Student: The site on this target, a DUF551 domain-containing protein from a Magnetococcales bacterium, has a tryptophan on a helix, with a second on a strand. How does our 66-residue minibinder meet them?
Target: MTQTEQSFKKKTLSELSKQFESWGFTDIRTPHLPEKHLPTRTVSGFHPDMTFKKHNVLFIVEVVSGGVLENDGNFDKWLVYSDRAKDVKGCFWILVPEGCKVEFVSKINDLYINASVHEL
Starting binder: MSEKEKEVKAIYDKALELAKDEKAEKSQYLSLYLMASMLAAKYGFDPNDFLKENAPELYKRFKELQ

The predicted pose of the binder on its target:
Amino acid sequence: MTQTEQSFKKKTLSELSKQFESWGFTDIRTPHLPEKHLPTRTVSGFHPDMTFKKHNVLFIVEVVSGGVLENDGNFDKWLVYSDRAKDVKGCFWILVPEGCKVEFVSKINDLYINASVHEL
Amino acid sequence: MSEKEKEVKAIYDKALELAKDEKAEKSQYLSLYLMASMLAAKYGFDPNDFLKENAPELYKRFKELQ
Repeated sequence: MTQTEQSFKKKTLSELSKQFESWGFTDIRTPHLPEKHLPTRTVSGFHPDMTFKKHNVLFIVEVVSGGVLENDGNFDKWLVYSDRAKDVKGCFWILVPEGCKVEFVSKINDLYINASVHEL
Repeated sequence: MSEKEKEVKAIYDKALELAKDEKAEKSQYLSLYLMASMLAAKYGFDPNDFLKENAPELYKRFKELQ
């Protein structure tokens, strides 16, 4: 992961974390904010960018800084997160840059990845 | 109501529709509710105030689930 990508994730997750805390979300975990939150638990050896719970529903969250081509190496782990969310009746979210939703939805559909794609 | 408020309300209304569907999973409508709340915050209005005024049945439902 590049330094620019790491900085983007950290900034984005910091803002989301503050928002989610103000909304009363619990068990917020992220490896990108180690001074504030515990790291996410592994899902088949991978650490999601963030997890949280609301109404006892697990949310697995990934934050991306680029388009589909820049994320070619991430879709294998996203399939794993999709399967975990399905197994525990939770949700998998992929948060993408503005303008990228259509290309990510198309790609994950081709790969049978179930996720909610939301533009930042 | 502004276009941004209409957009947010439409997602909240869909979340309520799913919440009334006996076949829908809690995660499905909760996901839509939270996405709408994130969009509201992005647009600069308070999701709780918006829900109380524009989707009171959904507001009540999610308080009962806590």

Tutor: Mainly through its second helix, which lies across the target's Trp23 and Trp93. All structures and binding effects here are model predictions, not experimental findings. Each mutant is compared with the reference, the best design so far.

Student: Classify the binder mutant p.Leu30Arg/p.Ala41Glu/p.Gln66Ser: affinity-enhancing, affinity-reducing or neutral?

Tutor: Strongly affinity-reducing, by prediction, with no reliable pose. In the reference, Leu30 rests on the target's His55 and Val57, Ala41 meets Trp23, and Gln66 hydrogen-bonds to His55 through its backbone. Charges may be unwelcome at the two nonpolar positions, but no single mutation can be blamed.

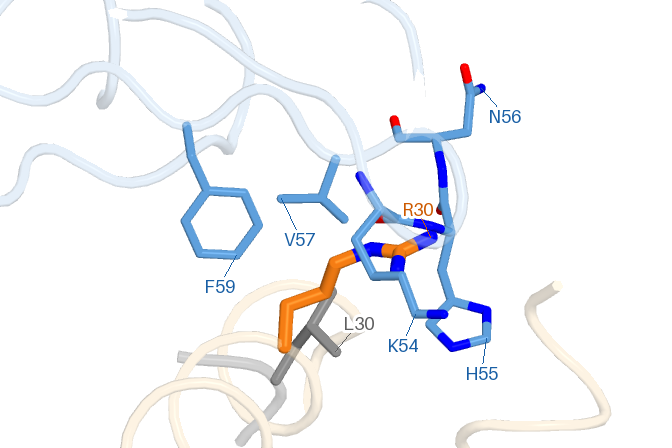
p.Leu30Arg overlaid on the reference pose near His55 and Val57, with the old side chain gray, the new one orange and target residues blue. These views use one predicted model apiece and draw its polar contacts as dashes; a bond that most other predictions lack is treated as absent in the text.

Student: Rate p.Leu65Phe as positive, negative or null.

Tutor: Null, most likely. Near the binder's tail, phenylalanine loses leucine's packing against the target's His55 but keeps the backbone hydrogen bond, so that packing seems dispensable.

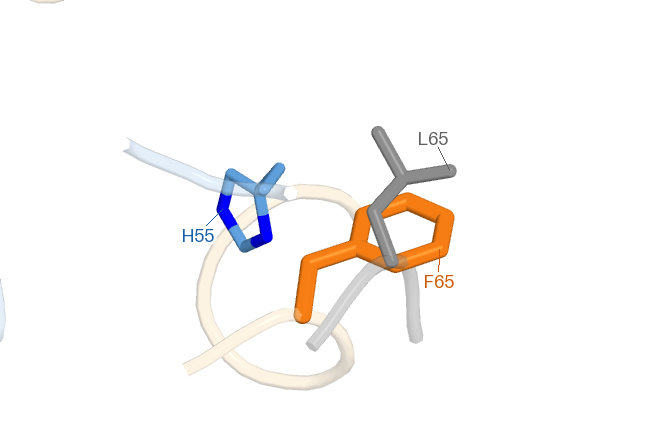
p.Leu65Phe beside the target's His55.

Student: Is p.Lys42Leu an improvement?

Tutor: No, a large predicted step backward, leaving no dependable pose. Lys42, late in the second helix, packs against the target's Leu120 and hydrogen-bonds to its backbone. Leucine's side chain offers neither that bond nor a charge.

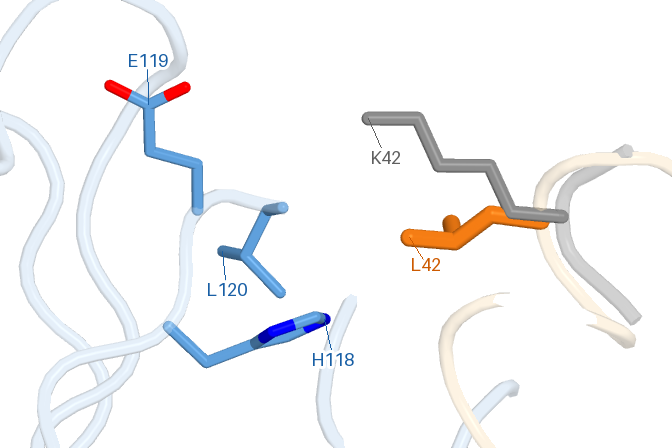
p.Lys42Leu overlaid on the reference pose near the target's Glu119 and Leu120.

Student: Before I order p.Met38Leu, does it hurt binding?

Tutor: No, it's predicted to be essentially neutral. Met38 sits among the target's Phe20, Trp23 and Trp93. Leucine, similarly hydrophobic, keeps all three and adds Leu16.

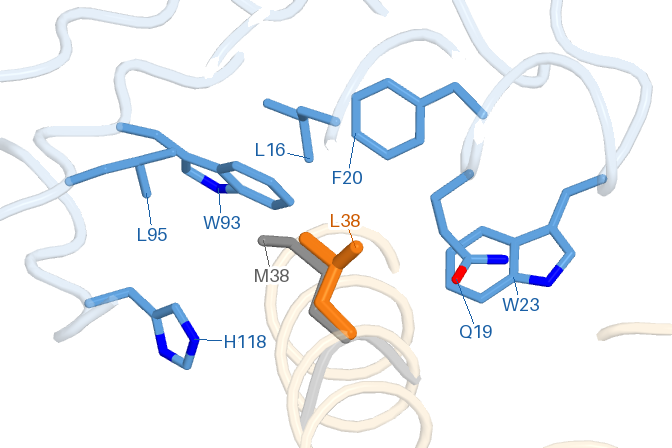
p.Met38Leu among the target's Leu16, Phe20, Trp23 and Trp93.

Student: p.Met38Gln: keep or toss?

Tutor: Toss; modelled binding worsens sharply, and the pose becomes uncertain. Glutamine is about as long as methionine, but its amide is presumably costly to bury among aromatic rings.

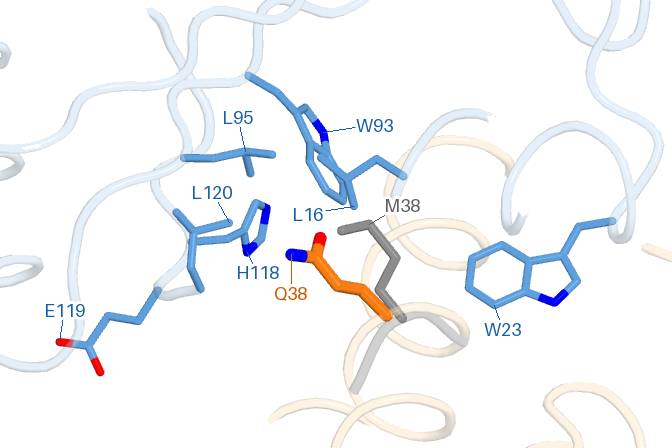
p.Met38Gln near the target's Trp23, Trp93 and Leu95.

Student: How would you classify p.Leu30Gln?

Tutor: As strongly affinity-reducing in the model, which cannot place the binder with confidence. Leucine's packing against the target's His55 and Val57 apparently calls for a nonpolar side chain, which also fits the earlier mutant carrying arginine here.

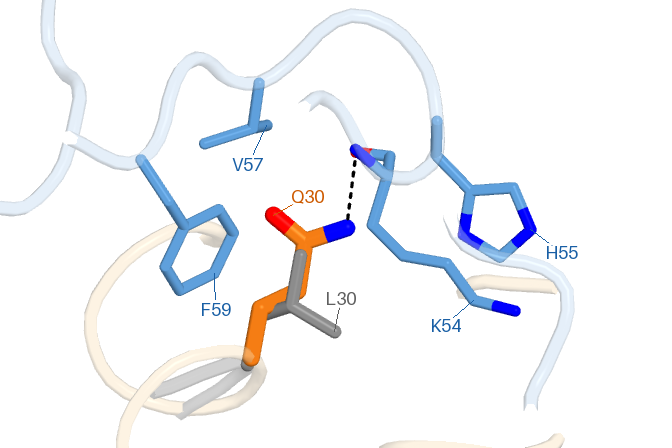
p.Leu30Gln near the target's His55, Val57 and Phe59.

Student: And your rating for p.Lys26Arg/p.Met38Val/p.Leu65Ala?

Tutor: Negative, most likely. Arg26 packs on the target's His55 but loses lysine's hydrogen bond there and its contact with Val57. Val38 retains Phe20 and misses both tryptophans, while Ala65 still holds His55. Valine's short reach is a plausible cause, though the mutations come together.

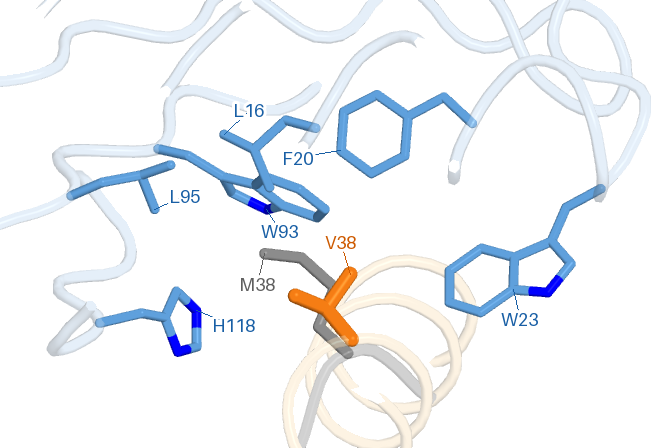
p.Met38Val near the target's Phe20, Trp23 and Trp93.

Student: Does p.Phe62Leu improve on the reference?

Tutor: Yes, a predicted improvement, and it becomes the reference. Phe62, in the fourth helix, has no stable target contact. Leucine only grazes the target's His55, and the binder's Leu65 loses its hydrogen bond there, so the contacts don't explain the gain.

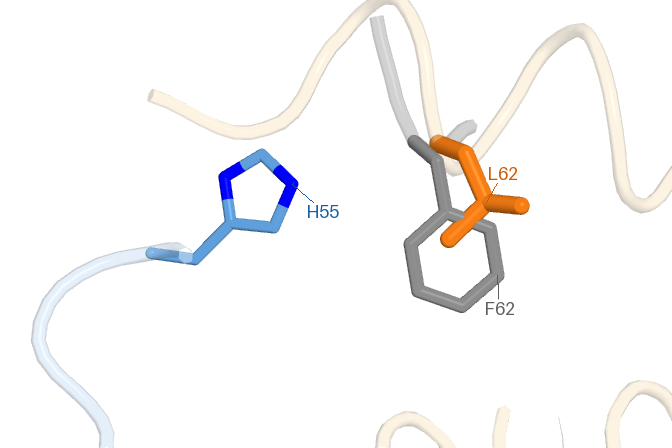
p.Phe62Leu beside the target's His55.

Student: Would p.Met35Ala hurt binding?

Tutor: No, it's predicted to help greatly, and we carry it forward. Met35 touches the target's Trp93, Ser116 and His118; alanine keeps only Trp93. Elsewhere, the binder's Leu30 gains Lys54 and Phe59, and its Tyr33 hydrogen-bonds to the backbone of Trp23, although some contacts go, including Lys26's bond to His55. Removing bulk may let the helix settle more favorably.

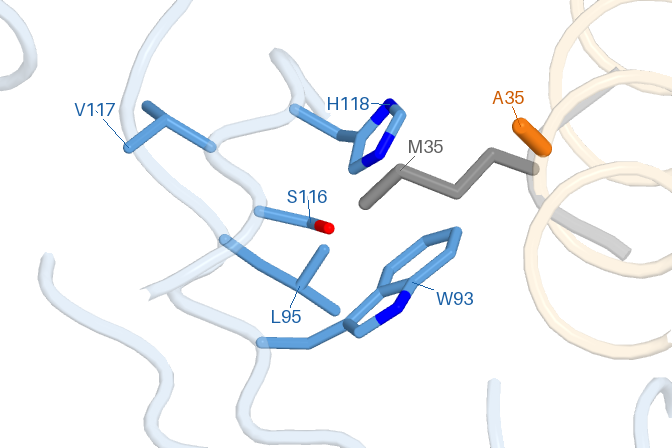
p.Met35Ala facing the target's Trp93, Ser116 and His118.

Student: p.Lys42Leu on this new reference: keep or toss?

Tutor: Toss; predicted binding again falls steeply, without a trustworthy pose. Lys42 now only brushes the target's Glu98, Glu119 and Leu120, so direct contact explains little. Its positive charge may matter near those glutamates.

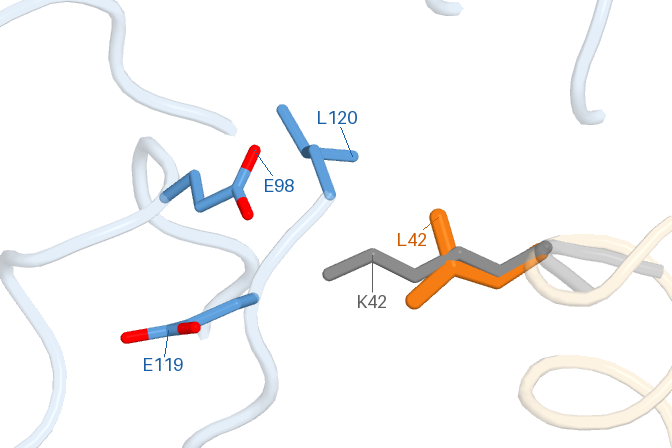
p.Lys42Leu overlaid on the reference pose near the target's Glu98, Glu119 and Leu120.

Student: How does p.Met38Leu classify now?

Tutor: Affinity-reducing, the model says. Met38 now also reaches the target's Leu95, while leucine keeps only Phe20 and the two tryptophans. Methionine's longer, flexible chain seems to count in this arrangement, so a neutral swap need not stay neutral as its surroundings change.

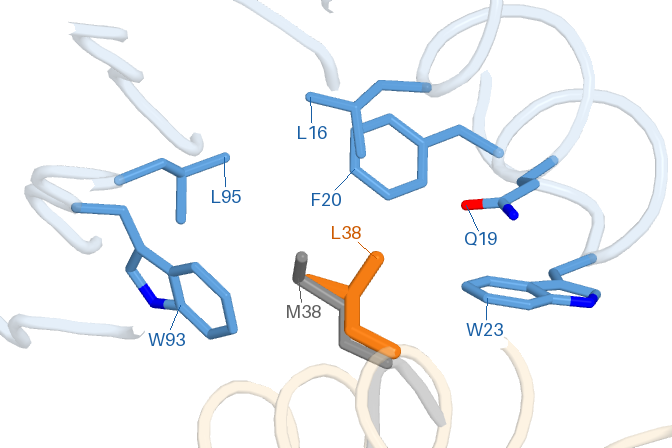
p.Met38Leu among the target's Phe20, Trp23, Trp93 and Leu95.

Student: Rate p.Ala35Trp.

Tutor: Negative, most likely. Tryptophan keeps the target's Trp93 and adds His118 and Glu119, but the binder's Leu30 loses Lys54 and Phe59, and its Glu25 loses a salt bridge with Lys89. As with methionine, bulk here appears to cost contacts further along the helix.

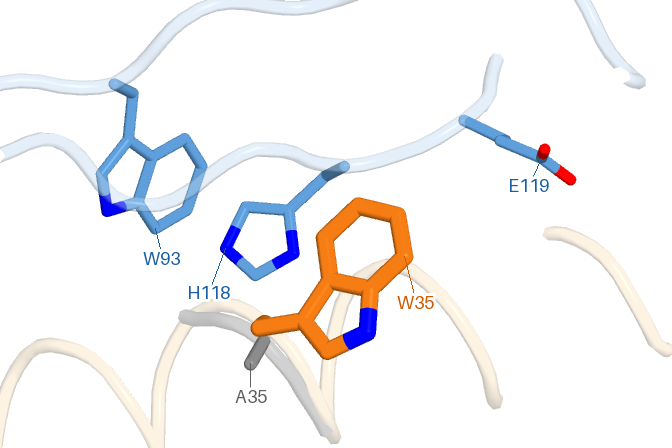
p.Ala35Trp against the target's Trp93, His118 and Glu119.

Student: Is p.Tyr33Trp an improvement?

Tutor: No, a big step backward in the prediction. Both rings pack on the target's Phe25 and Lys54, but tryptophan trades the hydrogen bond to Trp23's backbone for packing. The binder also loses Asn48's bond to Ser22 and Glu25's salt bridge. Tyrosine's size and hydroxyl probably fit this spot better.

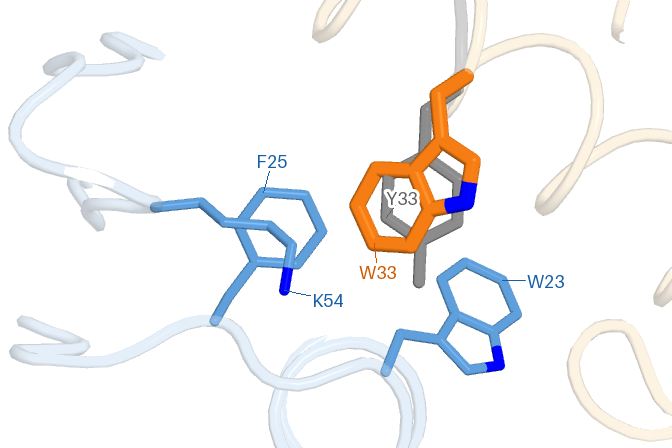
p.Tyr33Trp beside the target's Trp23, Phe25 and Lys54.

Student: Before p.Ser37Asn goes on the order sheet, does binding suffer?

Tutor: No, it's expected to be essentially neutral. Both small polar side chains lie against the target's Trp23, and the reference stays.

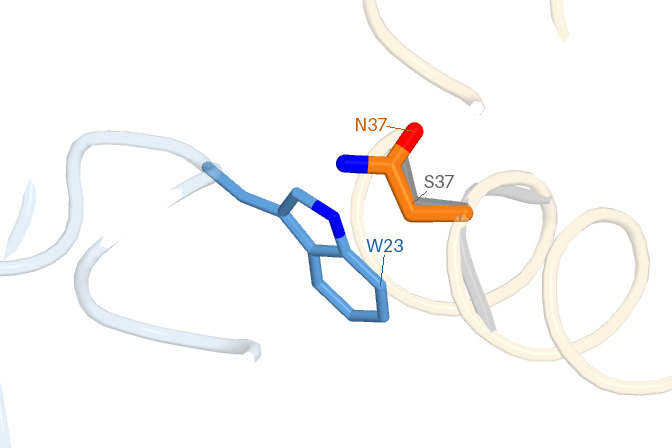
p.Ser37Asn beside the target's Trp23.

Student: Keep or toss p.Ser31Asn?

Tutor: Either; predicted binding is about the same, so serine stays. Asparagine preserves the hydrogen bond to the target's Trp93, adds one to Ser116, and packs on Cys91 and Trp93. Extra contacts need not bring a net gain.

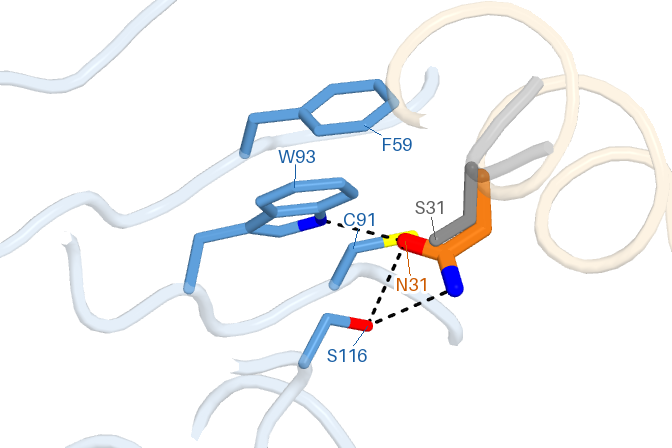
p.Ser31Asn near the target's Cys91, Trp93 and Ser116.

Student: Which class does p.Leu62Tyr fall into?

Tutor: Affinity-reducing, as computed. Leu62 by now packs on the target's Lys54 and bonds to His55 through its backbone. Tyrosine keeps both and hydrogen-bonds to Trp23's backbone, but the binder's Tyr33 loses that same bond and its Lys54 contact. The two tyrosines seem to compete.

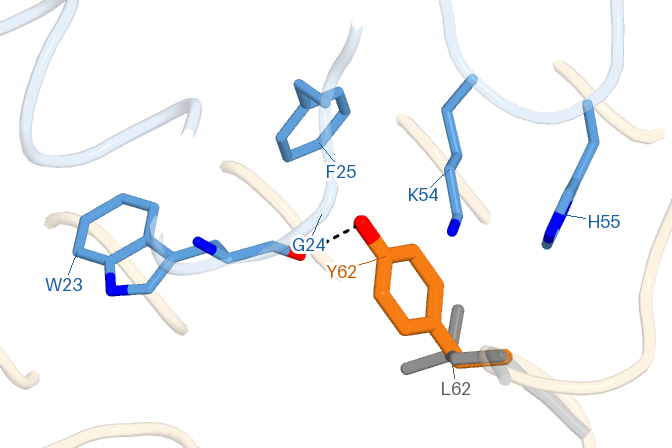
p.Leu62Tyr near the target's Trp23, Lys54 and His55.

Student: Rate p.Tyr33Phe/p.Lys42Ile/p.Leu65Val.

Tutor: Strongly negative, most likely, and no convincing pose emerges. The mutant removes the hydroxyl that bonds to the target's Trp23, the charge near Glu119, and some bulk beside His55. This fits the earlier losses at binder positions 33 and 42, without separating their shares.

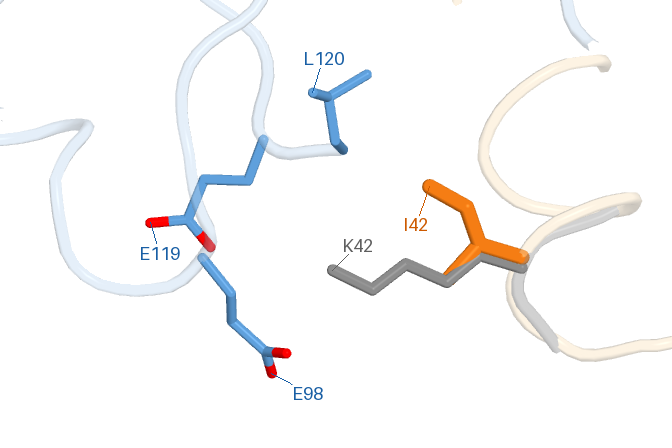
p.Lys42Ile overlaid on the reference pose near the target's Glu98, Glu119 and Leu120.

Student: Is p.Ser37Asn/p.Pro47Ala/p.Leu65Lys an improvement?

Tutor: Yes, a predicted improvement, and the new reference. Asn37 and the third helix's Ala47 meet the target's Trp23 as their predecessors do, while Lys65 gives up leucine's contacts with His55. These contacts don't account for the gain. Asn37 alone is neutral, and neither other mutation is isolated.

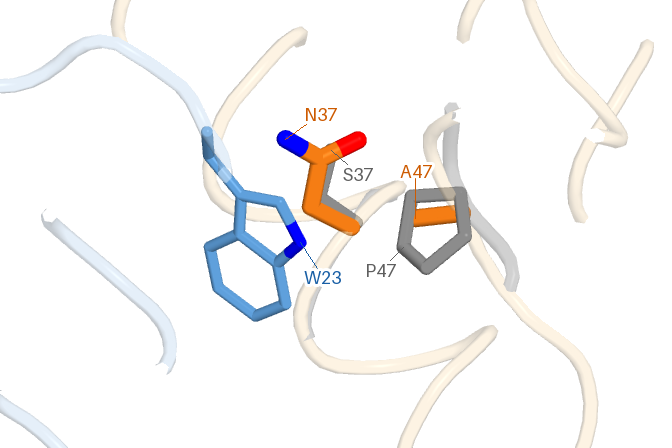
p.Ser37Asn and p.Pro47Ala around the target's Trp23.

Student: Which design is best overall?

Tutor: That one, carrying p.Met35Ala/p.Ser37Asn/p.Pro47Ala/p.Phe62Leu/p.Leu65Lys. It is predicted to bind far better than the start, with a confidently modelled interface.
Final binder: MSEKEKEVKAIYDKALELAKDEKAEKSQYLSLYLAANMLAAKYGFDANDFLKENAPELYKRLKEKQ

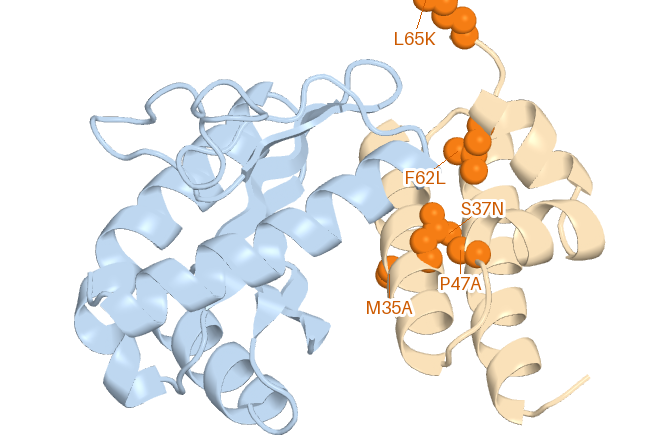
The final complex, with the target pale blue, the binder pale orange and side chains that differ from the start as orange spheres.

Student: So what does this target want from a binder?

Tutor: The predictions favor a hydrophobic helix face. Binder Met38 reaches both tryptophans and Leu95; Leu34, never mutated, lies among the target's aromatic rings; and Leu30 covers Lys54, Val57 and Phe59. Position 35 does best small, and position 62 prefers leucine to either aromatic tried.

Around that core, they favor Tyr33 bonding to the target's Trp23 backbone, serine or asparagine at 31 bonding to Trp93, and Lys42, which forms a salt bridge with Glu119 in the final model. They disfavor polar side chains at binder positions 30 and 38, bulk at 35, tryptophan at 33 and a hydrophobic replacement for Lys42.